Target, TfoX N-terminal domain-containing protein: MPYDPHLADLMRDALKRRKGISEKKMFGGFCWMLNGNMLCGVEVGRFMFRVGKDLEAEALTRPGAVVIDFNGRRMGGMVWVEADACIETGLKDWISFAAQFAGSLPPK

Starting nanobody, numbered sequentially along the chain: EVQLQASGGGLVQPGGSLRLSCAASGIDVDTLVNSWYRQAPGKQREVVATIVADFMTDYQDSVEGRFTISRDMAKNTVYLQMNSLKPEDTAVYFCNADYLYSGSPGYWGQGTQVTVSS

Predicted complex (target, then binder):
Amino acid sequence: MPYDPHLADLMRDALKRRKGISEKKMFGGFCWMLNGNMLCGVEVGRFMFRVGKDLEAEALTRPGAVVIDFNGRRMGGMVWVEADACIETGLKDWISFAAQFAGSLPPK
Amino acid sequence: EVQLQASGGGLVQPGGSLRLSCAASGIDVDTLVNSWYRQAPGKQREVVATIVADFMTDYQDSVEGRFTISRDMAKNTVYLQMNSLKPEDTAVYFCNADYLYSGSPGYWGQGTQVTVSS
């Protein structure tokens, strides 16, 4: 299964009061956009966050965060976060962290 | 039925340019990870450029600054602009559209030959 519906519902709840959020089917699952720029996503057992290259090192110090490798290429500026670790440390805190980058981009 | 159709290869002199096209049908290129790979004779297929929807591009070190991956959503097509071509760029080039998540199959186009020679 390309994404976990329960994790998607958790993300929807965490994002429900934030302005500028839209949902898009992407990558075989769901992603959420902030003012048209990708912010986060959900897979099975983990969330994806777009933090930008400048904040990536800091993001990787957080529990459960790992780099994204795709076909031998590191996808800079994006991280996977284990869902259990993310829920334990605060899903909204992760969203706010990622929004520093995505919220700084020109609206689409 | 999902199909990717790669085209635009050919014979070109060193320093020349080519633009490869990968026309997609049955899927929306905006929702997937799109890559160009190449395979030279006797070598393994390697990724040269990747675009993630509208917001991220990444390049193999040997082509950065010379190749540009892009797309046209109206035509549902992914491009690879190849400038300052060198003999070592000679290969069969393949386009790929894939899901970010493991466990989902991706899609491959047929190869298009690029030959860079005097």

All structures and binding effects described here were computed, not measured.

## Trial 1

The T31->D, L100->F, S104->G variant was predicted to bind far worse than the starting design, which remained the reference. Binder T31 had formed a backbone hydrogen bond with target F27, while L100 in CDR3 lay against target F27, M48, F70, M75 and W80. The variant could not be placed reliably on the target, so its contacts offered no explanation.

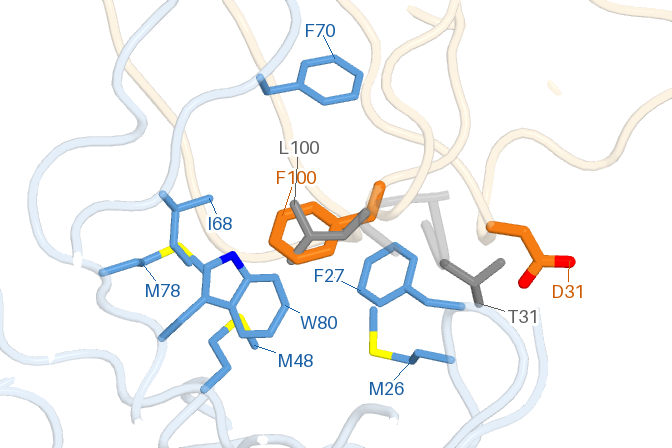
L100->F and T31->D near target F27, F70 and W80, with old side chains gray, new ones orange and target residues blue. Here and below, any dashes link polar atoms that lie close in one sampled model; the text follows the consensus of the predictions, so the two can differ.

## Trial 2

As for V33->L, D98->E and S104->D, the binder ended up with far weaker predicted binding. Binder V33 and D98 had both rested on target F70. Longer side chains may have crowded that ring, but no dependable complex emerged to show this.

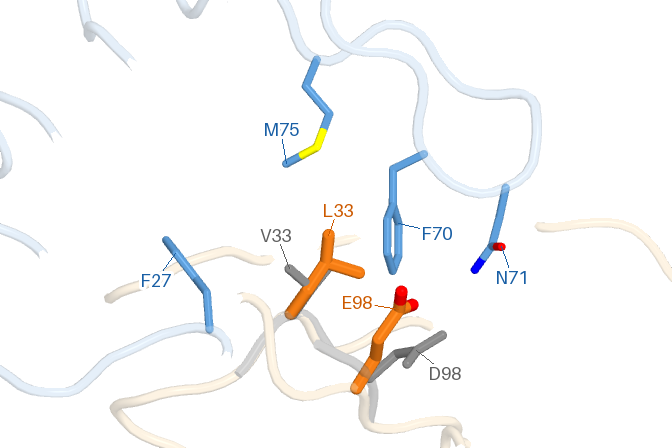
D98->E and V33->L, overlaid on the reference pose, near target F27 and F70.

## Trial 3

The changes D30->W, V52->I and A53->I were expected to leave the binder far less able to bind. Tryptophan could not keep binder D30's salt bridge with target K24, and the isoleucines added CDR2 bulk near target M26, F27 and M75. Either effect could have mattered, as the variant's placement was uncertain.

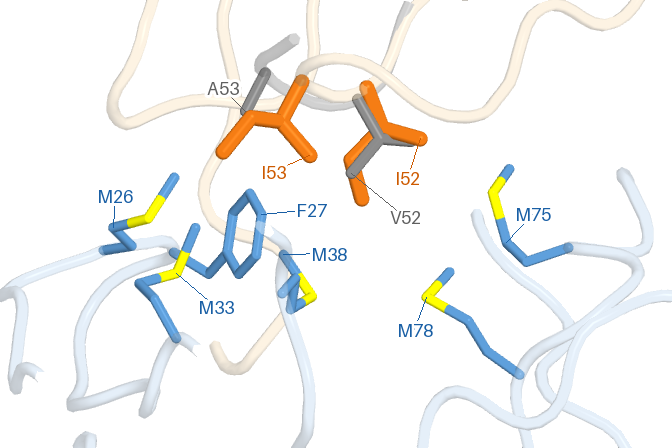
V52->I and A53->I near target M26, F27 and M75.

## Trial 4

The T31->I, D54->Y, D58->N variant was computed to bind far worse. Binder D58 had formed a salt bridge with target R73, and D54 had grazed target K108. Losing both negative charges plausibly weakened attraction to these basic residues, although no reliable geometry was obtained and T31->I may have contributed.

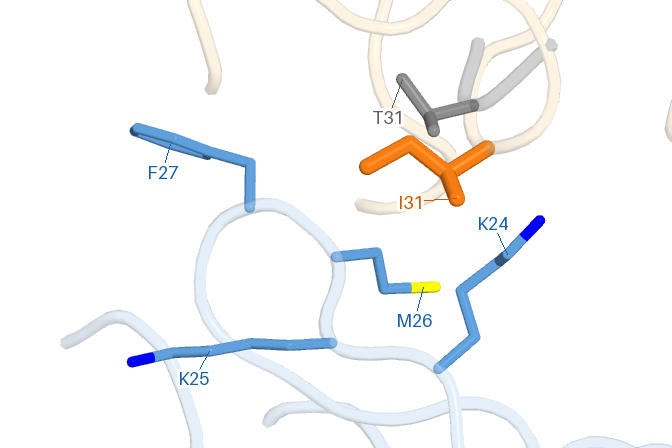
T31->I near target K24, K25, M26 and F27.

## Trial 5

With T31->N, V33->L and G103->N, the binder ended up binding far worse in the prediction. It had no well-defined position on the target. Since binder G103 had made no lasting contact, the likelier cause was disturbance of CDR1 beside target F27 and F70.

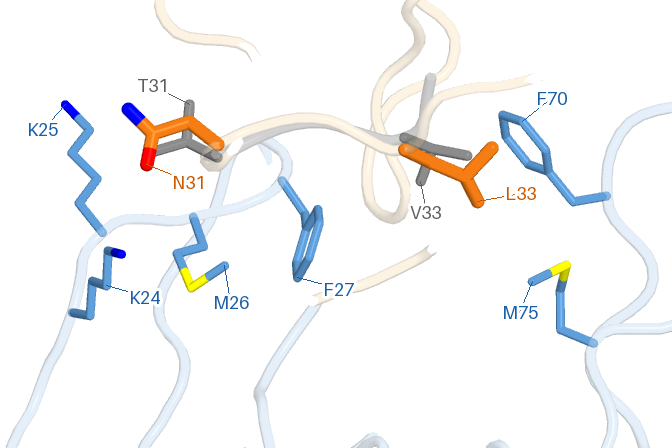
T31->N and V33->L near target F27 and F70.

## Trial 6

The changes L100->F, Y101->F and G103->R were predicted to leave the binder better able to bind, and this variant became the reference. Both new phenylalanines formed backbone hydrogen bonds with target F27. Binder F100 sat among target F27, I68, F70 and W80. F101 gave up the tyrosine's hydrogen bond to target V42 but reached target F30, C31, G41 and M48, a largely nonpolar setting suited to a ring without a hydroxyl.

Binder R103 added a salt bridge with target E43, despite the nearby positive charge of target R46. No single change could be credited, but L100->F, also present in trial 1, was evidently acceptable in this combination.

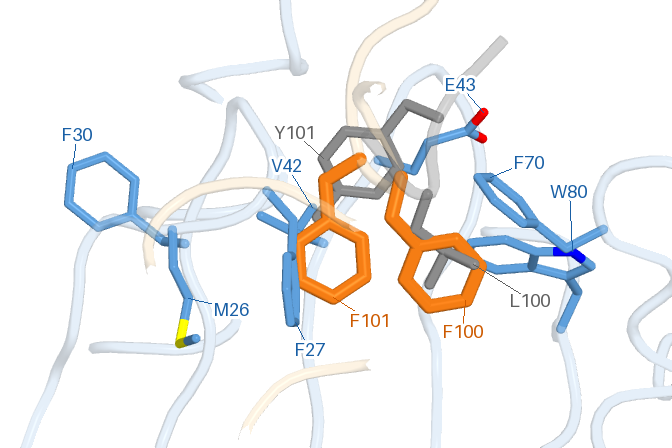
Y101->F and L100->F near target F27, V42, F70 and W80.

## Trial 7

The Y59->W, F100->E, F101->Y variant was modelled as binding far worse. No trustworthy complex was found. Binder Y59 had bonded to target R73 through its backbone, and Y101 merely restored the starting residue. Suspicion therefore fell on E100, whose charge would be costly to bury among the target's hydrophobic side chains.

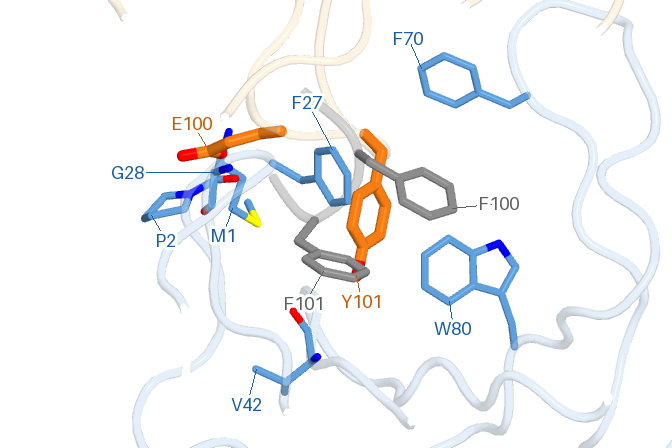
F101->Y and F100->E, overlaid on the reference pose, near target F27, F70 and W80.

## Trial 8

As for V33->E and F101->I, predicted binding ended up far weaker. Binder V33 had touched target F27 and F70, poor partners for a carboxylate, and branched isoleucine may have fitted badly where F101 met target V42 and W80. Without a settled binding mode, neither explanation could be confirmed.

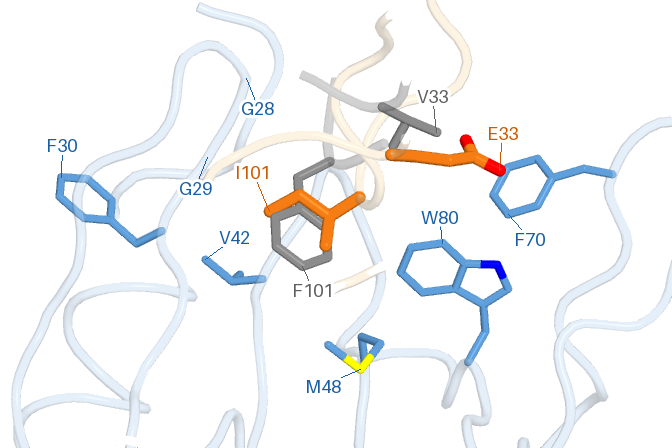
F101->I and V33->E near target V42, M48, F70 and W80.

## Trial 9

The changes L32->I and F101->L were expected to leave the binder about as able to bind, and the reference was kept. Binder residue 32 only brushed target F27 in either form. L101 made fewer contacts than the ring but kept the backbone bond to target F27 and still met V42 and W80. An aromatic residue thus seemed dispensable here.

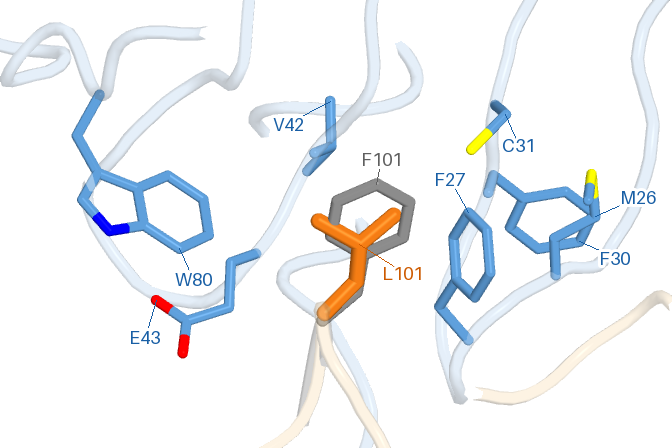
F101->L near target F27, V42 and W80.

## Trial 10

The F55->R, D58->S, F100->D variant was predicted to bind far worse. Binder F55 had lain against target M38, R50 and M78, where arginine risked repulsion from R50. The other changes removed the acid paired with target R73 and replaced a ring at the hydrophobic patch with a charge. All were plausible causes, and the variant's orientation remained unresolved.

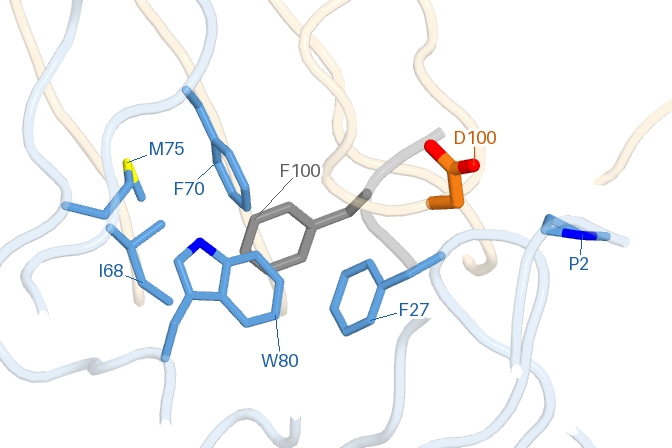
F100->D near target F27, I68, F70 and W80.

## Trial 11

With M56->Y and D98->A, the binder ended up with better predicted binding, and both changes entered the reference. Binder Y56 kept the methionine's contact with target M75 and extended to M78, while A98 largely withdrew from target F70. The gain may have come from favorable packing of a ring against methionines, from removing a charge beside F70, or from both.

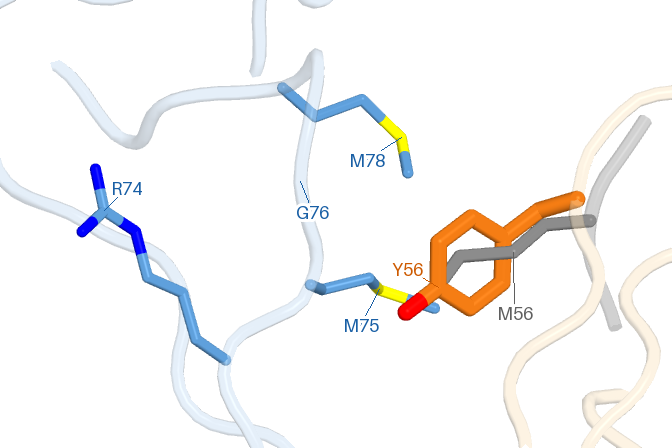
M56->Y near target M75 and M78.

## Trial 12

The changes V52->M, Y59->F and S102->K were computed to leave the binder better able to bind, and all were carried forward. Binder M52 still touched target F27, and F59 kept the backbone bond to target R73, which needed no hydroxyl. K102 traded serine's hydrogen bond to target M1 for packing against it and stayed on target G28. These modest differences did not clearly explain the gain.

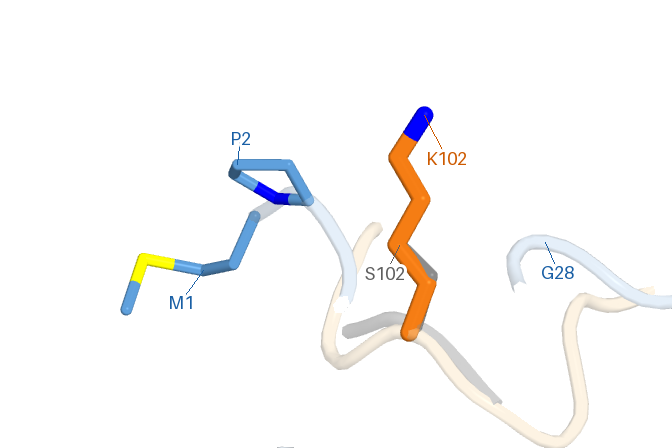
S102->K near target M1, P2 and G28.

## Trial 13

The D54->A, R103->E variant was predicted to bind worse. It lost the salt bridges from binder D54 to target K108 and from binder R103 to target E43, along with the arginine's hydrogen bond to the backbone of target V44. E103 found no stable partner, possibly because target E43 repelled it.

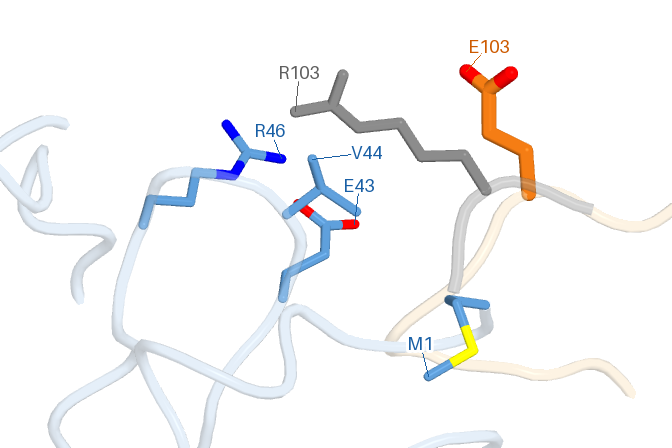
R103->E near target E43, V44 and R46.

## Trial 14

As for T31->D, A53->G and R103->G, the binder ended up binding worse in the model. Binder D31 still hydrogen-bonded to target F27, and residue 53 remained marginal. G103 lost the arginine's contacts, and binder Y37 lost its hydrogen bond to target N71. Added packing by binder F55 and F101 apparently did not compensate.

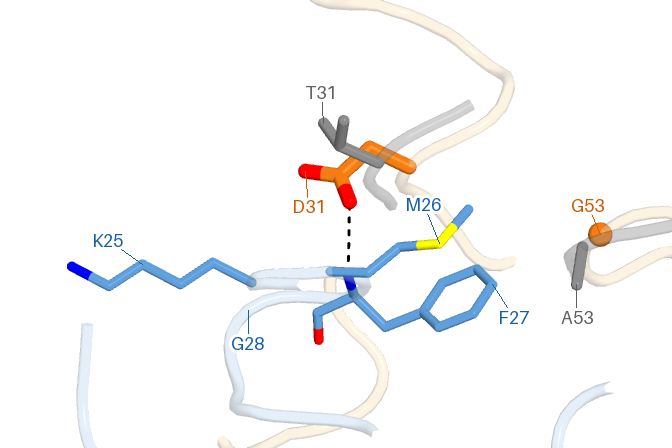
T31->D and A53->G near target M26 and F27.

## Trial 15

The changes F55->T, F100->H and F101->M were expected to leave the binder far less able to bind. Binder T55 made new hydrogen bonds with target M38 and R50, but CDR3 shifted. H100 only skimmed target F70, M101 lay against target F70 and W80, and neither kept its backbone bond to target F27. The more polar histidine may have failed to anchor the loop, although its effect was not isolated.

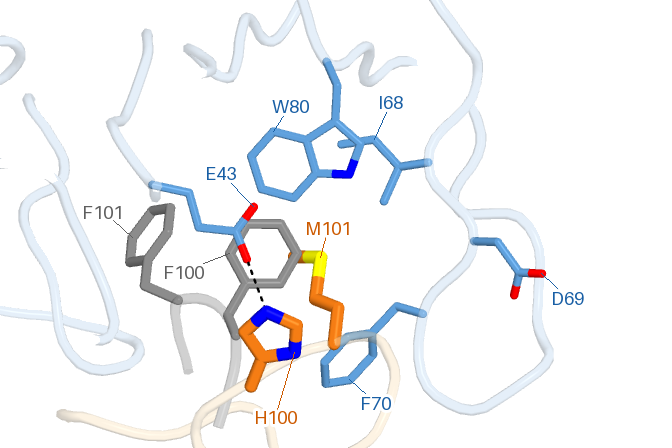
F101->M and F100->H near target I68, F70 and W80, with the old binder overlaid on the new pose.

## Trial 16

The R103->G, S104->G variant was predicted to bind worse. Neither glycine held a contact with the target. Because binder S104 had only grazed target M1, losing the arginine's bonds to target E43 and V44 was the likelier cause, consistent with trials 13 and 14. Extra loop flexibility may also have contributed.

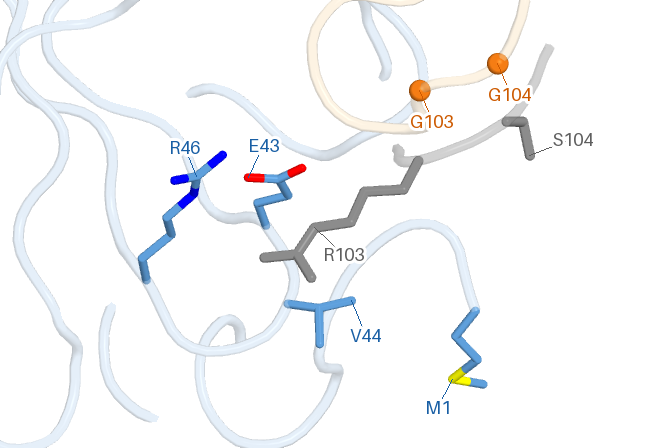
R103->G and S104->G near target M1, E43 and V44.

## Final design

The best design came from trial 12 and was predicted to bind far better than the start, with a confidently modelled interface. It carried V52->M, M56->Y, Y59->F, D98->A, L100->F, Y101->F, S102->K and G103->R.

Final sequence: EVQLQASGGGLVQPGGSLRLSCAASGIDVDTLVNSWYRQAPGKQREVVATIMADFYTDFQDSVEGRFTISRDMAKNTVYLQMNSLKPEDTAVYFCNAAYFFKRSPGYWGQGTQVTVSS

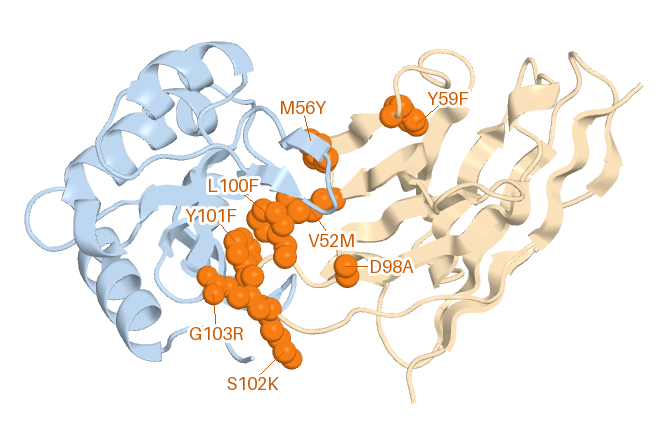
The final complex, with the target pale blue, the binder pale orange and side chains that differ from the start as orange spheres.

The predictions favored a hydrophobic CDR3 anchor on the target patch around F27, F70 and W80, secured by backbone hydrogen bonds to F27. Phenylalanine suited binder position 100, and either phenylalanine or leucine suited 101. In CDR2, aromatic residues at 55 and 56 covered target M38, M75 and M78.

Around this core, the predictions favored complementary charges, most clearly binder R103 facing target E43, along with binder D54 and D58 facing target K108 and R73. They argued against charged or polar residues at binder positions 55 and 100, removal of those salt bridges, enlargement of V33 and replacement of T31. Because every trial combined changes, these preferences for individual positions remained inferences.